# Nanobody design against UPF0102 protein D0T08_13225 from Emticicia

Target: MAQHNETGNKAEEIAADFLIKKGYTILTRNYVFGKGEIDIIAKKDNWLIFVEVRARTEVIYGFPEQTISKAKASLIMKTAENYVYQKDWRGKIRFDIIAIIVGKNFEIRHFEDVFF

Starting nanobody (each chain is numbered sequentially): EVQLVESGGGLVQPGGSLRLSCAASGRISSDYIMAWFRQAPGQEREFVAGIMLKYGLTLYADSVRGRFTNSRDNSKNTLYLQMNSLRAEDTAVYYCAAAGWDFTTIEELKRSVQYWGQGTLVTVSS

All structures and binding effects here came from computation, not experiment.

## 1. G56K and W101N

Binder G56, in CDR2, had no steady contact, while W101, in CDR3, lay against target F106. From what the model said, the pair likely enhanced binding, and this mutant became the template.

K56 made a backbone hydrogen bond with target K10, and N101 grazed target K21. Binder F103 left target I14 and D17 and met F106, T104 reached target F18, and D102 traded its salt bridge with K21 for simple contact. Removing the bulky tryptophan may have let CDR3 settle differently, though neither change was tested alone.

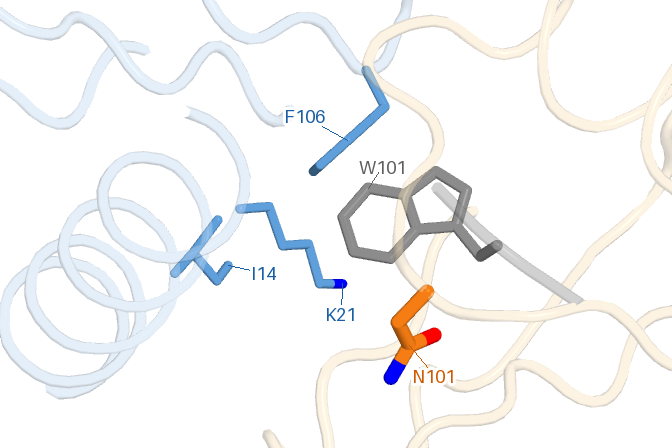
W101N with target I14, K21 and F106; the old side chain is gray, the new one orange and the target's residues blue. The close-ups each come from a single predicted structure, whose polar contacts are dashed; the text follows the consensus of the predictions, so the two can differ.

## 2. L59M and T104E

Binder L59 touched target F106. T104 touched target F18 and I108 and was hydrogen-bonded to I108, backbone to backbone. Next to the template, this mutant was predicted to bind far worse.

M59 still reached F106. E104 kept F18 and the hydrogen bond but no longer nestled against I108, so a longer side chain may fit this hydrophobic site poorly.

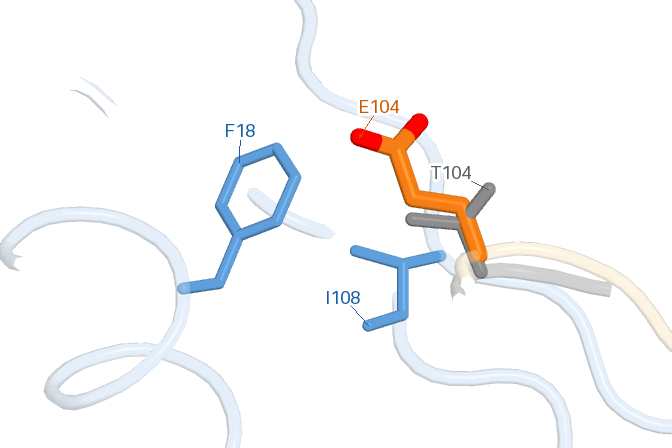
T104E with target F18 and I108.

## 3. K56E and I106F

Binder K56 held the backbone bond with target K10, and binder I106 rested against target F106. Were the binder to take on both changes, the expected result would be a large loss of binding.

E56 only brushed K10, and binder T105 lost target E107. Yet the new phenylalanine touched target N105 and F106, binder Y55 gained a backbone bond with K10, and L59 reached target V102. These mixed shifts did not clearly explain the loss.

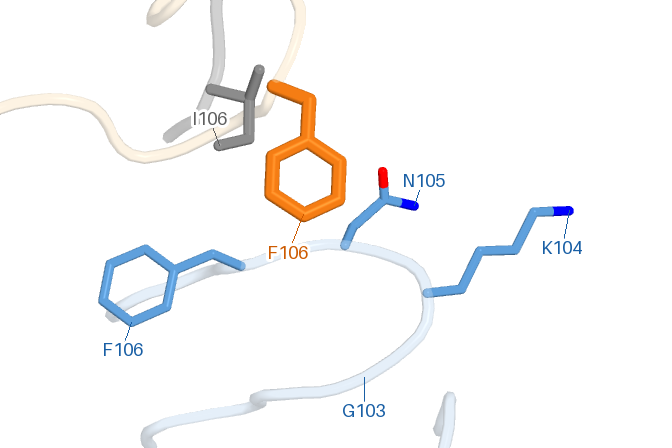
Binder I106F with target G103, K104, N105 and F106.

## 4. K56G and F103L

Binder K56 bonded to target K10, and F103 leaned on target F106. The model said these changes greatly weakened the interface.

No reliable pose emerged. The starting design had docked with glycine at 56, which cast some suspicion on the loss of the aromatic ring at 103.

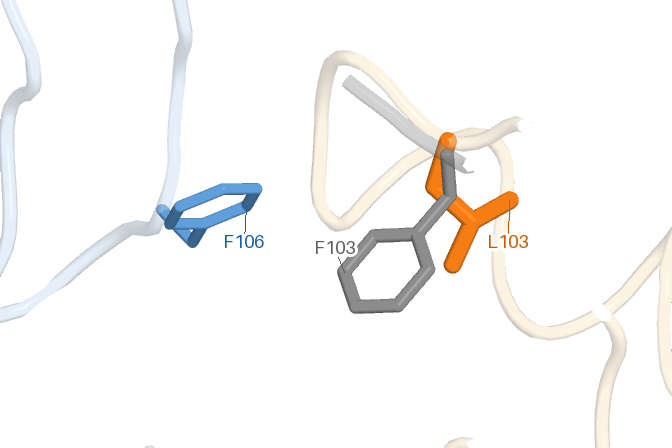
F103L with target F106.

## 5. K54Y and Y55D

Binder K54 formed a salt bridge with target D17. Y55 lay along E13, I14 and D17 of the same helix and hydrogen-bonded to D17. Carrying both changes, the modelled complex appeared far less stable than the template.

The binder could not be placed with confidence. Both partners of D17 were gone, and the new aspartate may have been repelled by the acidic helix face.

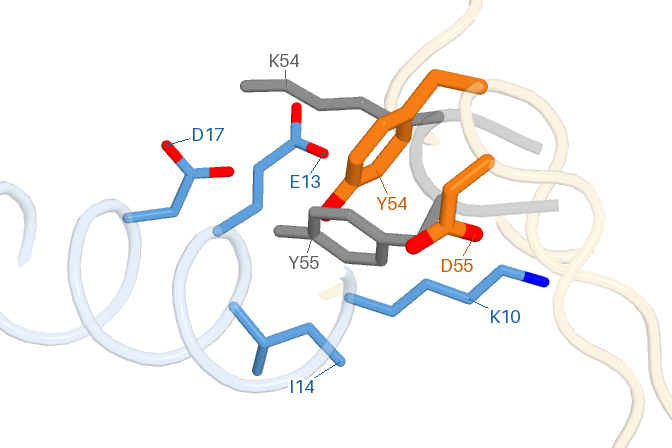
Y55D and K54Y laid onto the template's pose, with target K10, E13, I14 and D17.

## 6. Y55R and F103P

Binder Y55 covered the target helix, and F103 met target F106. According to the model, replacing them likely diminished binding sharply.

The pose was uncertain. Arginine might complement the helix's acids, but both aromatic rings were lost, and proline may have distorted CDR3.

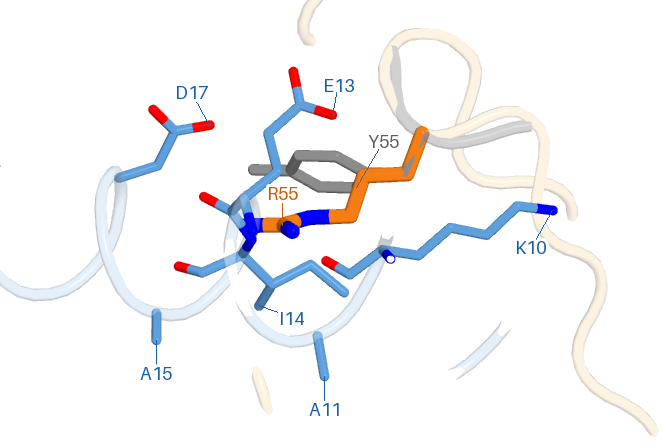
Y55R laid onto the template's pose, with target K10, E13, I14 and D17 among the residues drawn.

## 7. M52W and Y55F

Binder M52 touched target F106, and Y55 supplied a hydrogen bond to target D17. Relative to the template, predicted binding was far worse.

F55 kept the helix contacts but, lacking a hydroxyl, lost that bond. W52 reached target I14 as well as F106, binder N101 gained a backbone bond with target K21, and L57 lost target V102. The missing hydroxyl or crowding by tryptophan could have been responsible.

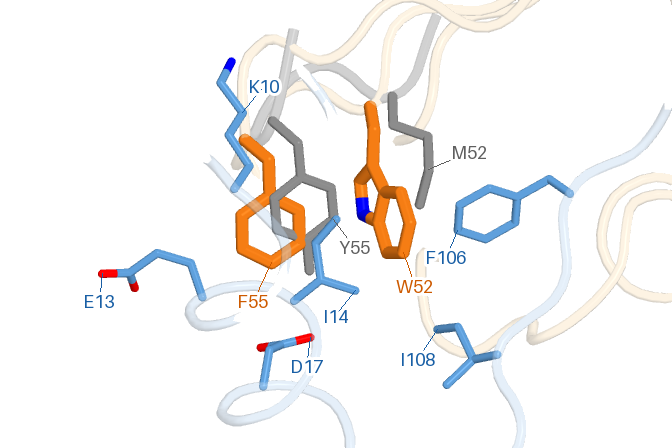
Y55F and M52W with target residues including E13, I14, D17 and F106.

## 8. K54Y and I106W

Binder K54 paired with target D17, and binder I106 sat against target F106. Adopting these changes was predicted to cost much of the binding.

No dependable arrangement was found. Tyrosine could not preserve the salt bridge, and tryptophan may have been too large for its site, as phenylalanine perhaps was in mutant 3.

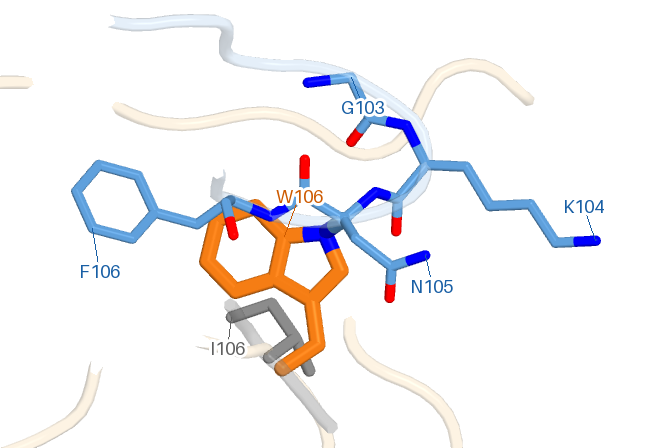
Binder I106W with target G103, K104, N105 and F106.

## 9. K56N and N101D

Binder K56 had its backbone bond with target K10, while N101 only skimmed target K21. The model indicated a much weaker interface after these changes.

N56 kept the bond and D101 gained a salt bridge with K21, although binder T105 lost target E107. The contacts did not account for so large a drop, but a new salt bridge was evidently no guarantee of improvement.

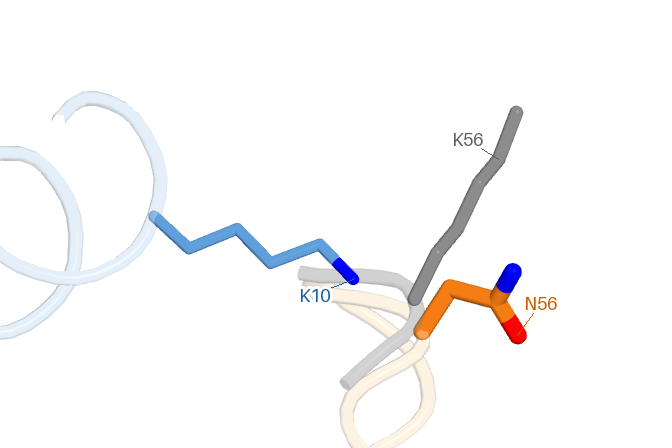
K56N with target K10.

## 10. Y55L and D102G

Binder Y55 spanned target E13, I14 and D17, and D102 touched target K21. With both replaced, the computed complex looked much less stable than the template.

Its geometry was unresolved. Leucine offered neither ring nor hydroxyl, and glycine may have made CDR3 too flexible.

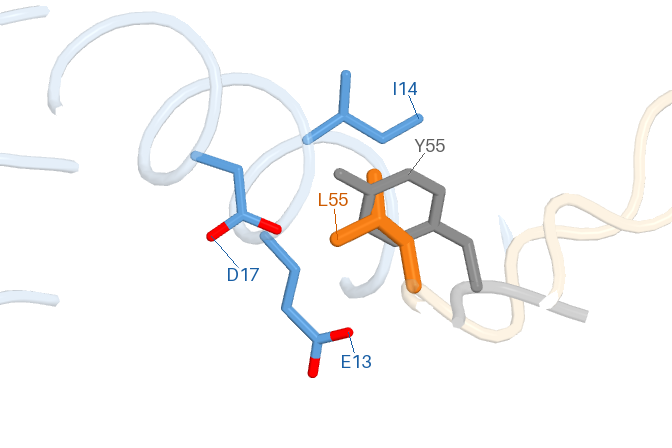
Y55L with target E13, I14 and D17.

## 11. Y55E and F103S

Binder Y55 lay on the target helix and F103 against target F106. By the model's account, these changes likely reduced binding severely.

No trustworthy pose resulted. Polar side chains probably left target I14 and F106 poorly covered, and glutamate would have faced the helix's acids.

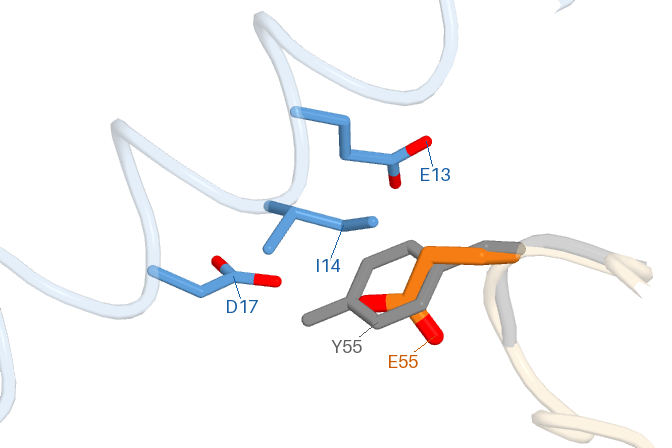
Y55E laid onto the template's pose, with target E13, I14 and D17.

## 12. T105N and Q114E

Binder T105 touched target E107, whereas Q114, also in CDR3, had no lasting contact. Compared with the template, this mutant was predicted to bind better, and it became the new template.

Binder N105 still touched E107, and E114 stayed clear of the target. The contacts left the gain unexplained; either change might have subtly influenced the loop's shape.

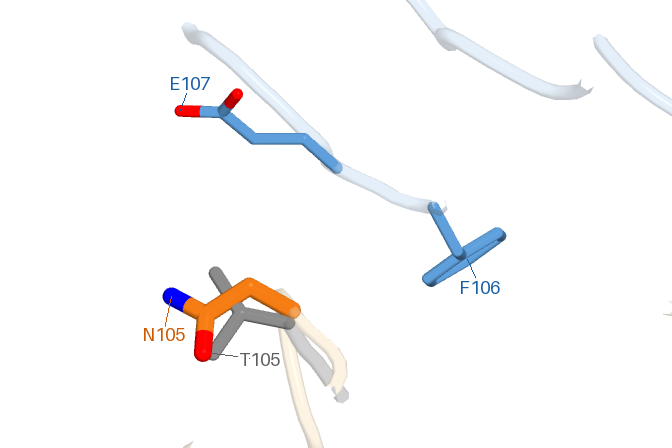
Binder T105N with target F106 and E107.

## 13. D102W and T104L

Binder D102 touched target K21, and T104 met target F18 and I108. Were the binder to acquire both changes, a loss of binding would be expected.

W102 retained K21. L104 kept F18 and the backbone bond with I108 but lost its snug contact with that residue, as E104 had. This suggested that threonine's compact shape mattered more than hydrophobicity.

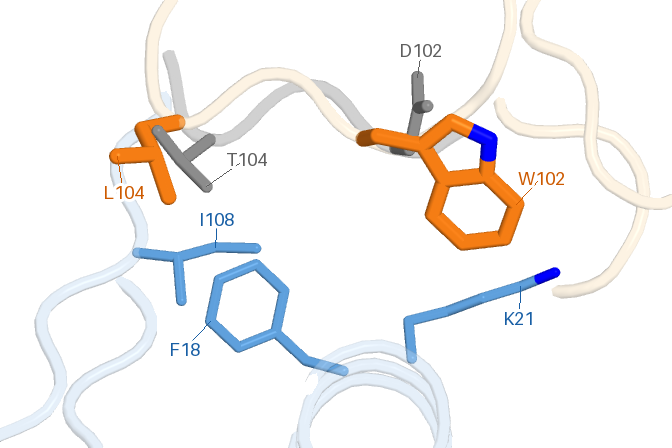
T104L and D102W with target F18, K21 and I108.

## 14. L57F and L59K

Binder L57 lay against target K10 and V102, and L59 against target F106. The model said this pair weakened the interface greatly.

The binder's position was uncertain. Phenylalanine may have crowded its site, while lysine would have brought charge to a hydrophobic contact near target K104.

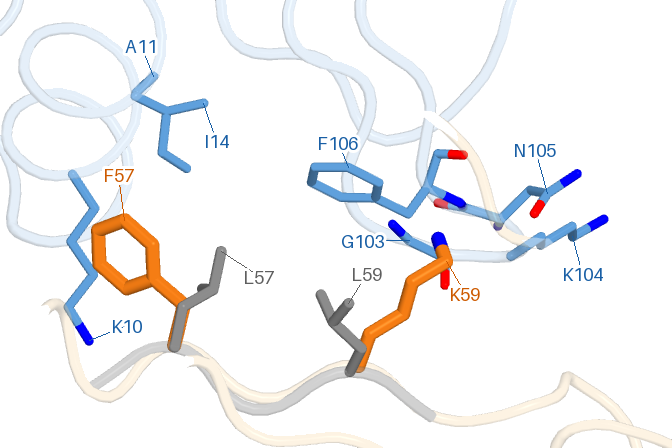
L57F and L59K laid onto the template's pose, with target residues including K10, K104 and F106.

## 15. Y55T and D102S

Binder Y55 hydrogen-bonded to target D17, and D102 rested on target K21. Carrying these changes, the predicted complex appeared far less stable than the template.

It had no convincing pose. Threonine has a hydroxyl but was probably too short to stand in for tyrosine, though D102S may also have contributed.

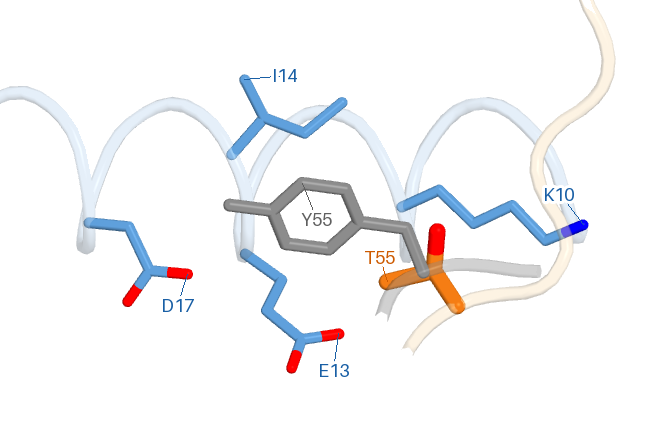
Y55T laid onto the template's pose, with target K10, E13, I14 and D17.

## What the predictions favored

The best design was mutant 12, carrying G56K, W101N, T105N and Q114E. Its predicted binding was far better than the starting design's, with moderate confidence in the interface.

Final sequence: EVQLVESGGGLVQPGGSLRLSCAASGRISSDYIMAWFRQAPGQEREFVAGIMLKYKLTLYADSVRGRFTNSRDNSKNTLYLQMNSLRAEDTAVYYCAAAGNDFTNIEELKRSVEYWGQGTLVTVSS

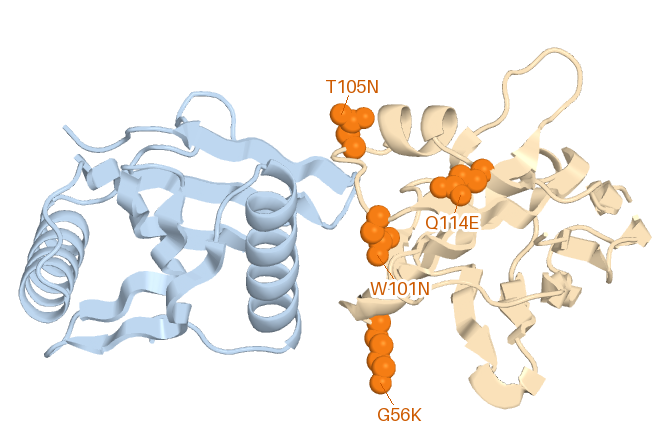
The whole final complex, with the target pale blue, the binder pale orange and side chains that differ from the start as orange spheres.

Every mutant paired two changes, so preferences at single positions remained inferences. Along the target helix, the predictions favored binder K54 for the salt bridge with D17, and Y55 for a ring across E13, I14 and D17 with a hydroxyl for D17. Every mutant that replaced this tyrosine fared far worse. Binder K56 and L57 engaged target K10, while N101 and D102 met target K21.

Around target F106, the predictions favored the hydrophobic binder residues M52, L59, F103 and I106. Compact T104 fitted target F18 and I108 and bonded to the I108 backbone, with polar binder N105 beside target E107. Framework residues D62 and R65 touched target K104 and G103 but were never varied.

The changes to avoid, by these predictions, were acids at binder 55, loss of K54 or of the ring at 103, larger aromatics at 52, 57 or 106, and longer side chains at 104.